A histidine, the first residue of the conserved HPD motif of J-domains, sat in a loop at one end of the binding site. The target was the chaperone protein DnaJ from asterids, possibly just one domain of it, and the binder was a helical miniprotein of 72 residues. Nothing was measured in a lab: every structure and every effect described here came from computation.

Target sequence: MGVDYYKILQVDRSAKDDDLKKAYRKLAMKWHPDKNPNNKKEAEAKFKQISEAYDVLSDPQRGRFMISSARKV

Starting binder sequence: GGGDDDEERAARRALLEDFRREAAELSPNRALVDIVAEVLEEEAVRSLESLARLADKFLAVLRERARRRAAQ

Predicted starting complex, target first:
Amino acid sequence: MGVDYYKILQVDRSAKDDDLKKAYRKLAMKWHPDKNPNNKKEAEAKFKQISEAYDVLSDPQRGRFMISSARKV
Amino acid sequence: GGGDDDEERAARRALLEDFRREAAELSPNRALVDIVAEVLEEEAVRSLESLARLADKFLAVLRERARRRAAQ
């Protein structure tokens, strides 16, 4: 079990595409630079984490268990 | 209304168009590019400076992911 992208987006493992979009948008707005002027490094790290999670979970090319983190052999 | 509104609208449109073009070159994941653009469009209602800063953050993320794909 590699990185838990569902946990990063704060959604259940049964989350569907619409759930993933809503979660991403919510988190992106939360970590917006205007809302986090005193913790820019943390906001950048969050954008990195949520964007990676969405990239993996939403990509039809990777939609199955191409949790390619496992490919790091 | 006047010239200021037109200039501001043009700046937002240009920034979003530049973002979509550059993001599409960096990421094959259309869903990711689209949702980030939607977030940027919502932010454009608030501030041009904030929009530019946020777009730069997203492009940096996409660049890093592209580098990881190339580094297999």

The starting binder, which served as the first working design, met the target mainly through its second and third helices. Helix 2 lay across target Y24, R25 and Y54, while helix 3 ran from target H32 past F47 to D55. All substitutions were made in the binder, and target residues are labelled as such.

The first variant, A to K at position 31 with A to S at position 60, was expected to leave affinity about the same. In helix 2, A31 had only grazed target Y54 and S58, whereas K31 rested on them, hydrogen-bonded to that serine's backbone and formed a salt bridge with target D17. Position 60 made no lasting contact. The added contacts brought no evident benefit, and neither substitution was kept.

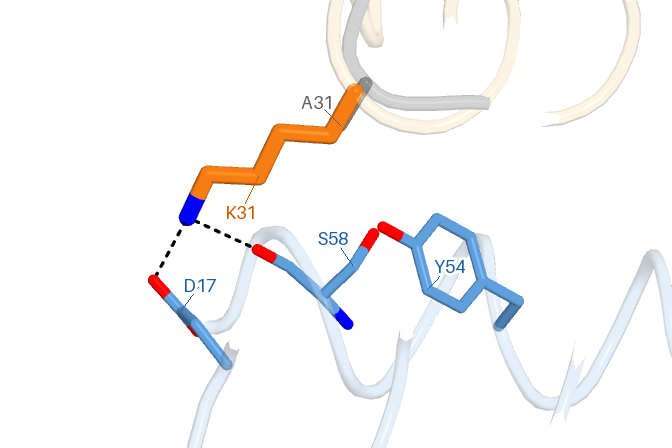
A to K at position 31, with the old side chain gray, the new one orange, and target D17, Y54 and S58 blue. Only one of the repeated predictions is pictured each time, with dashes for its possible hydrogen bonds; some don't hold up in repeat predictions, and the text doesn't count them.

Combining E to D at position 43, L to K at position 54, F to Y at position 58 and R to W at position 65 was expected to reduce affinity. D43 and Y58 kept their predecessors' partners. K54, however, left target P33 and F47 for H32, and W65 gave up the arginine's salt bridges to target E52 and D55. Losing either nonpolar packing or charge pairing could have been responsible.

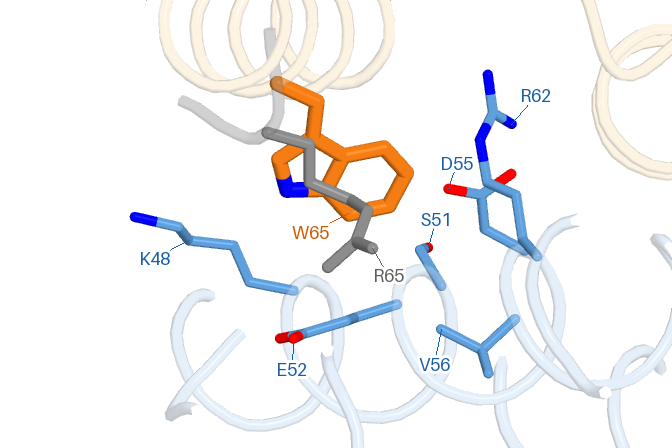
R to W at position 65, near target S51, E52, D55 and R62.

L to Y at position 32, with R to N at position 53, was also expected to reduce affinity. Y32 kept the leucine's contacts with target Y54 and D55 and added S51, while N53 brushed target D34. Elsewhere, E43 lost its hydrogen bond to target H32 and R65 its packing on target D55, so the larger ring may have shifted the binder.

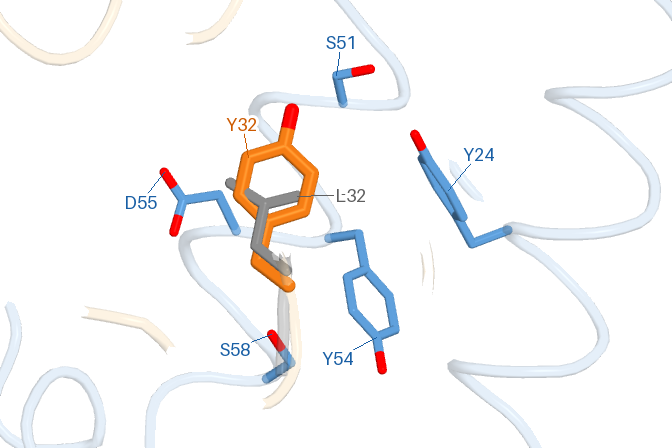
L to Y at position 32, beside target S51, Y54 and D55.

Little change in affinity was predicted for R to W at both positions 68 and 69. Near the end of helix 3, W68 reached target M66. W69 replaced a positive charge close to target R62, lay against target R62, F65 and M66, and hydrogen-bonded to target D55. Losses elsewhere, including the contact of V61 with target K48, may have offset these gains. The working design stayed unchanged.

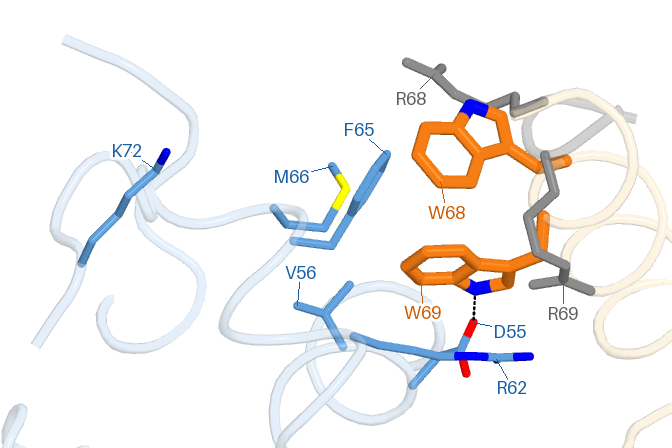
R to W at positions 68 and 69, with target D55, R62, F65 and M66.

E to D at position 43 together with R to A at position 65 was expected to reduce affinity greatly. E43 had hydrogen-bonded to target H32, and R65 had paired with target E52 and D55, but this variant could not be placed reliably on the target. Since D43 had kept its hydrogen bond earlier, losing the long arginine seemed the likelier cause, although it was not tested alone.

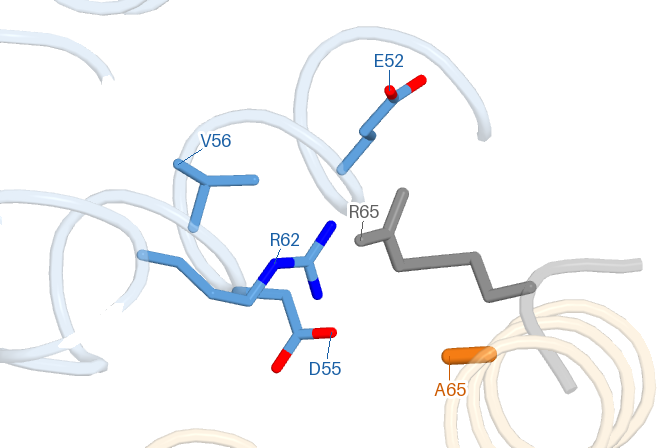
R to A at position 65, with target E52, D55 and R62.

A variant carrying E to W at position 42 and F to H at position 58 was expected to reduce affinity. W42 lay against target R25 and M29 but could not replace the glutamate's salt bridge to that arginine. H58 still touched target F47, with a smaller, more polar ring. Either position may have kept a neighbour while losing the chemistry that suited it.

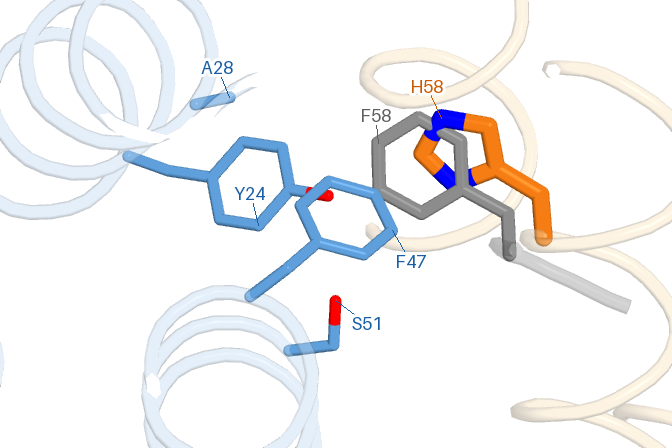
F to H at position 58, among target Y24, A28 and F47.

A large reduction in affinity was expected from N to H at position 29, V to F at position 36, E to N at position 38 and R to D at position 69. Previously, the loop residue N29 had hydrogen-bonded to target D55 and S58, V36 had touched target Y24, and E38 had paired with target R25. No dependable complex emerged, so crowding and lost polar contacts remained only possible explanations.

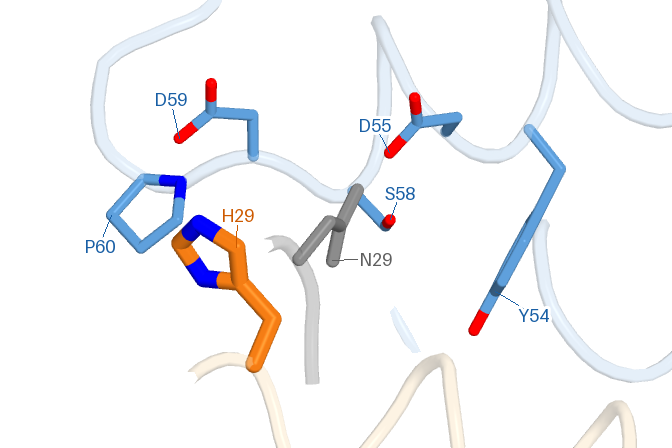
N to H at position 29, near target D55, S58 and D59.

S to H at position 50 plus L to E at position 54 was expected to reduce affinity sharply. S50 had hydrogen-bonded to target H32 and D34, whereas H50 scarcely reached the aspartate. E54 kept target P33 but lost F47. A carboxylate probably suited this nonpolar patch poorly, though the missing hydrogen bonds could have mattered as much.

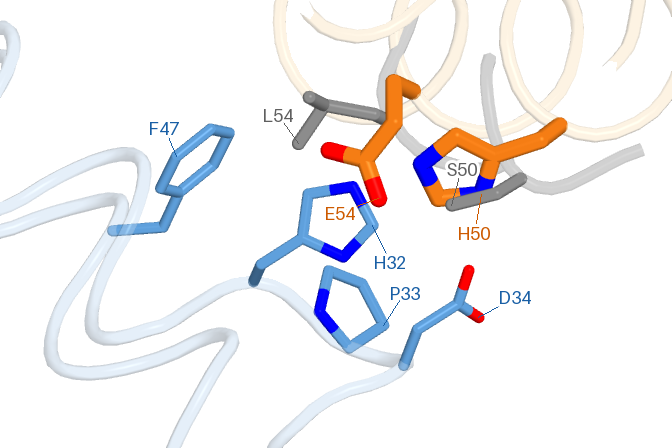
S to H at position 50 and L to E at position 54, with target H32, P33, D34 and F47.

With I to V at position 35 and E to D at position 42, expected affinity stayed roughly level. V35 still nestled among target K21, Y24, R25 and Y54, and D42 retained the salt bridge to target R25. Each side chain lost a carbon but kept its character, which probably explained the tolerance. Neither was carried forward.

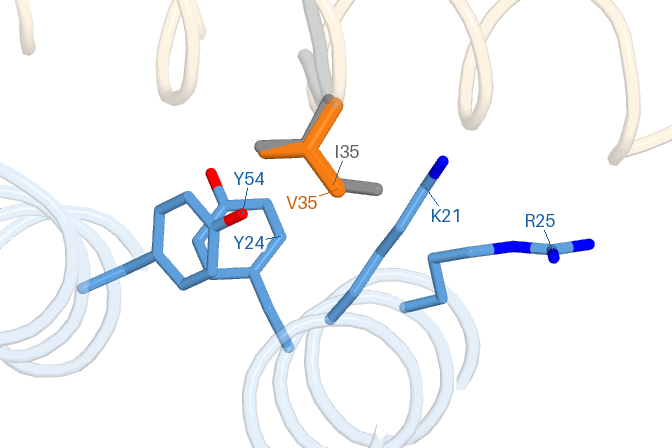
I to V at position 35, among target K21, Y24, R25 and Y54.

Together, N to K at position 29, L to Y at position 54, F to S at position 58 and R to D at position 68 were expected to reduce affinity. K29 traded hydrogen bonds with target D55 and S58 for a salt bridge to target D59, close to the like charge of target R62. Y54 added a hydrogen bond to the backbone of target A28, S58 offered target F47 much less surface, and D68 found no partner. The losses at positions 29 and 58 plausibly outweighed any gain.

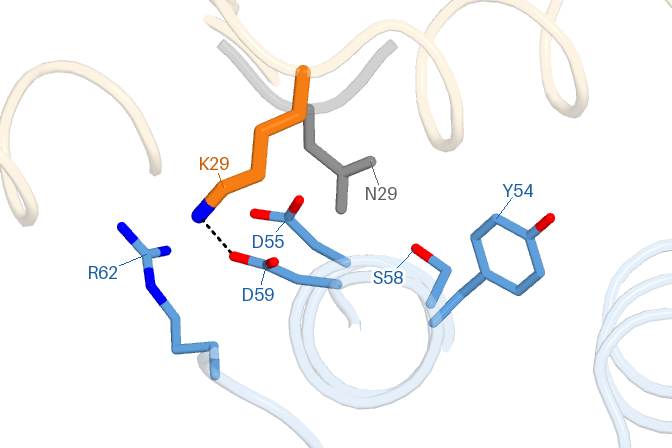
N to K at position 29, with target D55, S58, D59 and R62.

Reduced affinity was likewise expected for R to L at position 53 with L to E at position 54. Position 53 had no stable contact before or after. E54 moved from target P33 and F47 to H32, and S50 lost its hydrogen bond to target D34. This again suggested, without isolating it, that charge at position 54 was unfavorable.

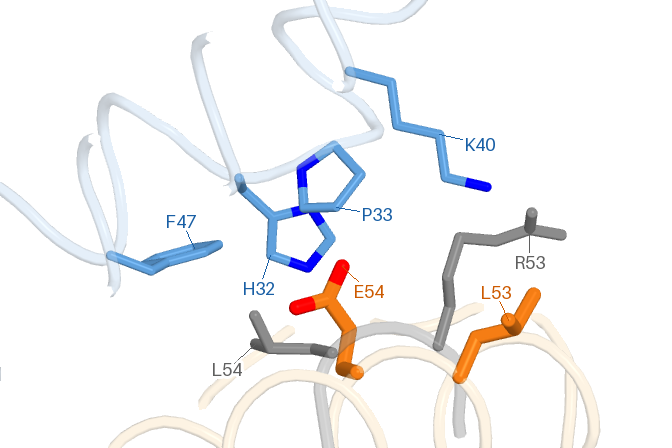
R to L at position 53 and L to E at position 54, near target H32, P33 and F47.

A to Q at position 31, E to H at position 43, S to Y at position 47 and V to Q at position 61 were jointly expected to reduce affinity severely. A31 and the loop residue S47 had made little or no contact, while E43 had engaged target H32, and V61 target F47 and K48. The latter positions were the natural suspects, but the modelled complex was too uncertain to tell.

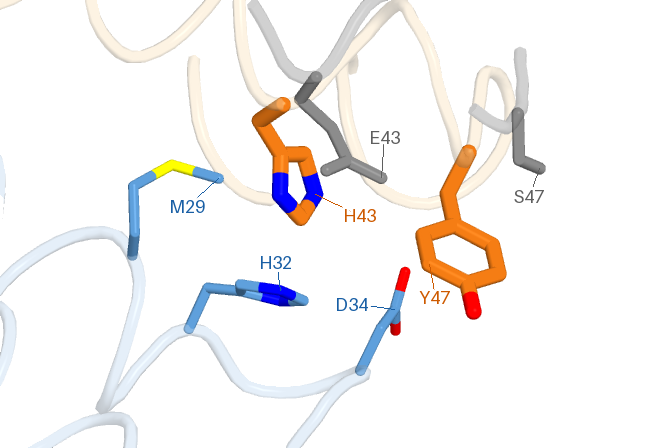
E to H at position 43 and S to Y at position 47, with target M29, H32 and D34.

A variant with D to E at position 5, A to R at position 24, V to D at position 36 and K to M at position 57 was expected to enhance affinity. Positions 5 and 24, in helix 1, stayed off the interface. D36 kept the valine's packing on target Y24 and added a hydrogen bond, as a carboxylate readily does with a tyrosine hydroxyl. M57 laid an uncharged chain on target F47, where the lysine had been, and also reached target E44. Either could have supplied the gain, and all four substitutions entered the working design.

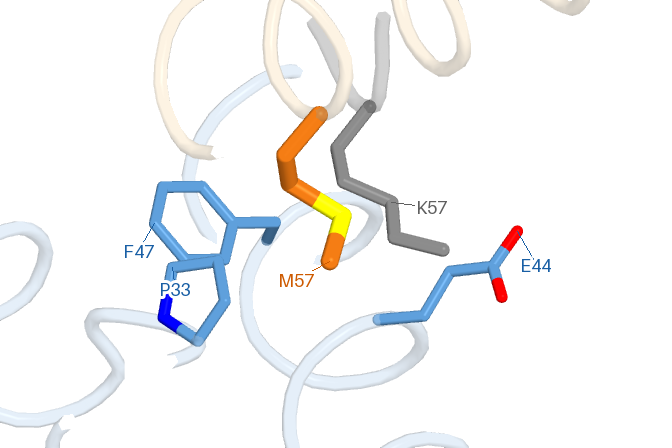
K to M at position 57, beside target P33, E44 and F47.

On this new background, I to A at position 35 with M to R at position 57 was expected to reduce affinity greatly. I35 had filled the space among target K21, Y24, R25 and Y54, and M57 had lain on target E44 and F47. The variant had no trustworthy placement. Alanine may have been too small where valine had sufficed, and arginine returned a charge beside the target's phenylalanine.

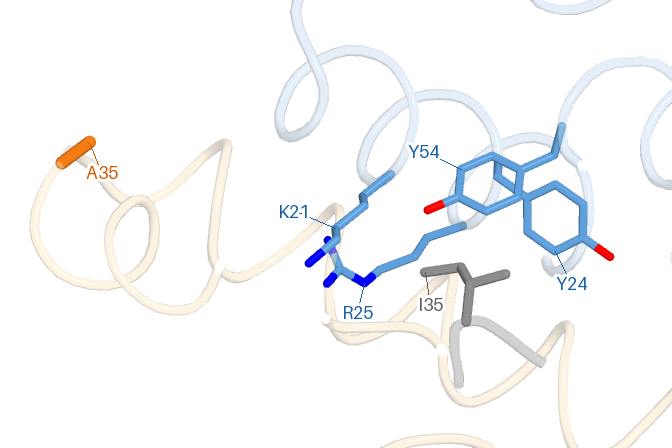
I to A at position 35, overlaid on the working design's pose, with target K21, Y24, R25 and Y54.

Expected affinity fell steeply with L to M at position 32, L to H at position 54, F to N at position 58 and V to Q at position 61. L32 had rested on target Y54 and D55, and the other residues had all surrounded target F47. Making that cluster polar probably disrupted it, although no reliable arrangement was obtained to show how.

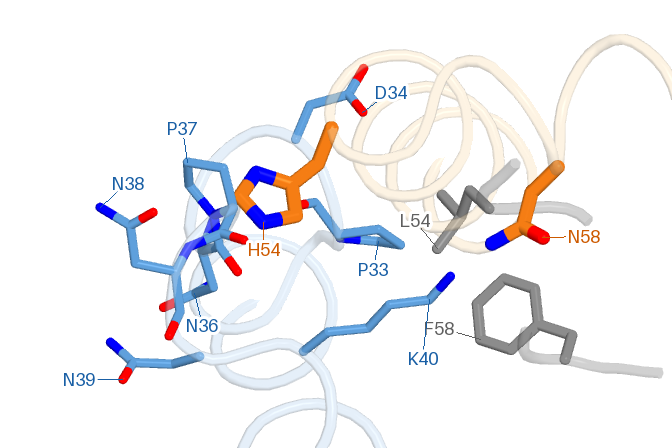
L to H at position 54 and F to N at position 58, overlaid on the working design's pose, with target P33, D34 and N36 to K40.

N to D at position 29, A to H at position 31, I to Q at position 35 and V to W at position 39 were expected to reduce affinity by a wide margin. The new contacts could not be established. V39 had fitted against target Y24, R25, A28 and M29, perhaps leaving no room for tryptophan. A polar residue replacing I35, or an acid facing target D55 from position 29, could also have contributed.

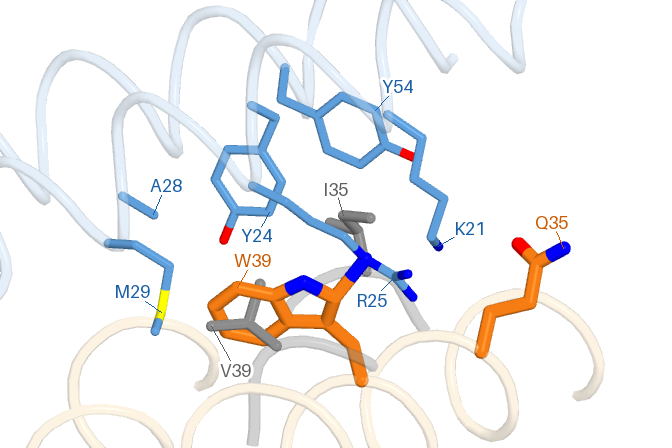
I to Q at position 35 and V to W at position 39, with target Y24, R25, A28 and Y54.

A to K at position 31 paired with V to A at position 61 was expected to enhance affinity. K31 again reached beyond the alanine to target D17 and the backbone of target S58, while A61 kept the valine's contacts with target F47 and K48. Along helix 3, R53 gained target P33, M57 target A43, and R68 a salt bridge to target E52. Because K31 had brought no clear gain earlier, the smaller A61 may have helped the helix settle, but the backgrounds differed. Both substitutions were kept.

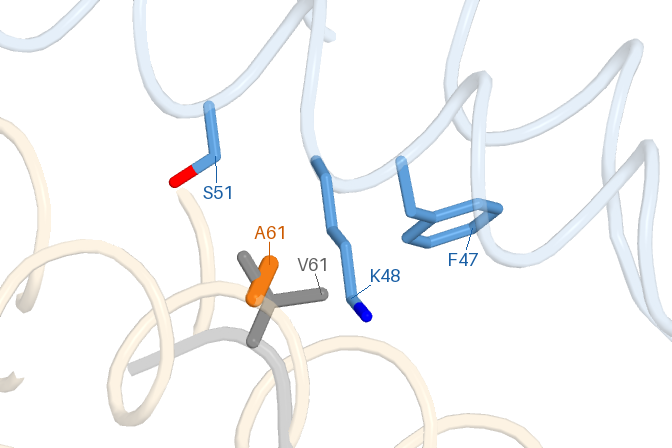
V to A at position 61, beside target F47, K48 and S51.

This last working design was the best overall, and its six substitutions together were expected to enhance affinity greatly over the start.

Final binder sequence: GGGDEDEERAARRALLEDFRREARELSPNRKLVDIDAEVLEEEAVRSLESLARLADMFLAALRERARRRAAQ

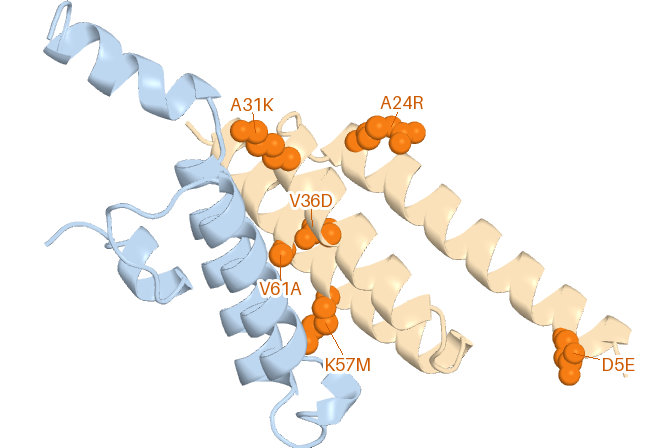
The final complex, with the target pale blue, the binder pale orange and side chains that differ from the start as orange spheres.

The predictions favored nonpolar packing bordered by matched polar groups, though every variant changed several positions at once. On helix 2, that meant aliphatic L32, I35 and V39 over target Y24, R25 and Y54, with D36 hydrogen-bonding to target Y24. On helix 3, it meant hydrophobic L54, M57 and F58 and a small A61 around target F47. At the rim, the favored design placed acids at positions 38 and 42 opposite target R25, K31 opposite target D17, and R65 by target E52 and D55. Compact hydrogen-bonding residues suited positions 29 and 50. The predictions argued against polar or charged replacements around target F47, extra bulk at positions 32 and 39, a tiny or polar residue at position 35, and giving up the salt bridges to target R25 or D55.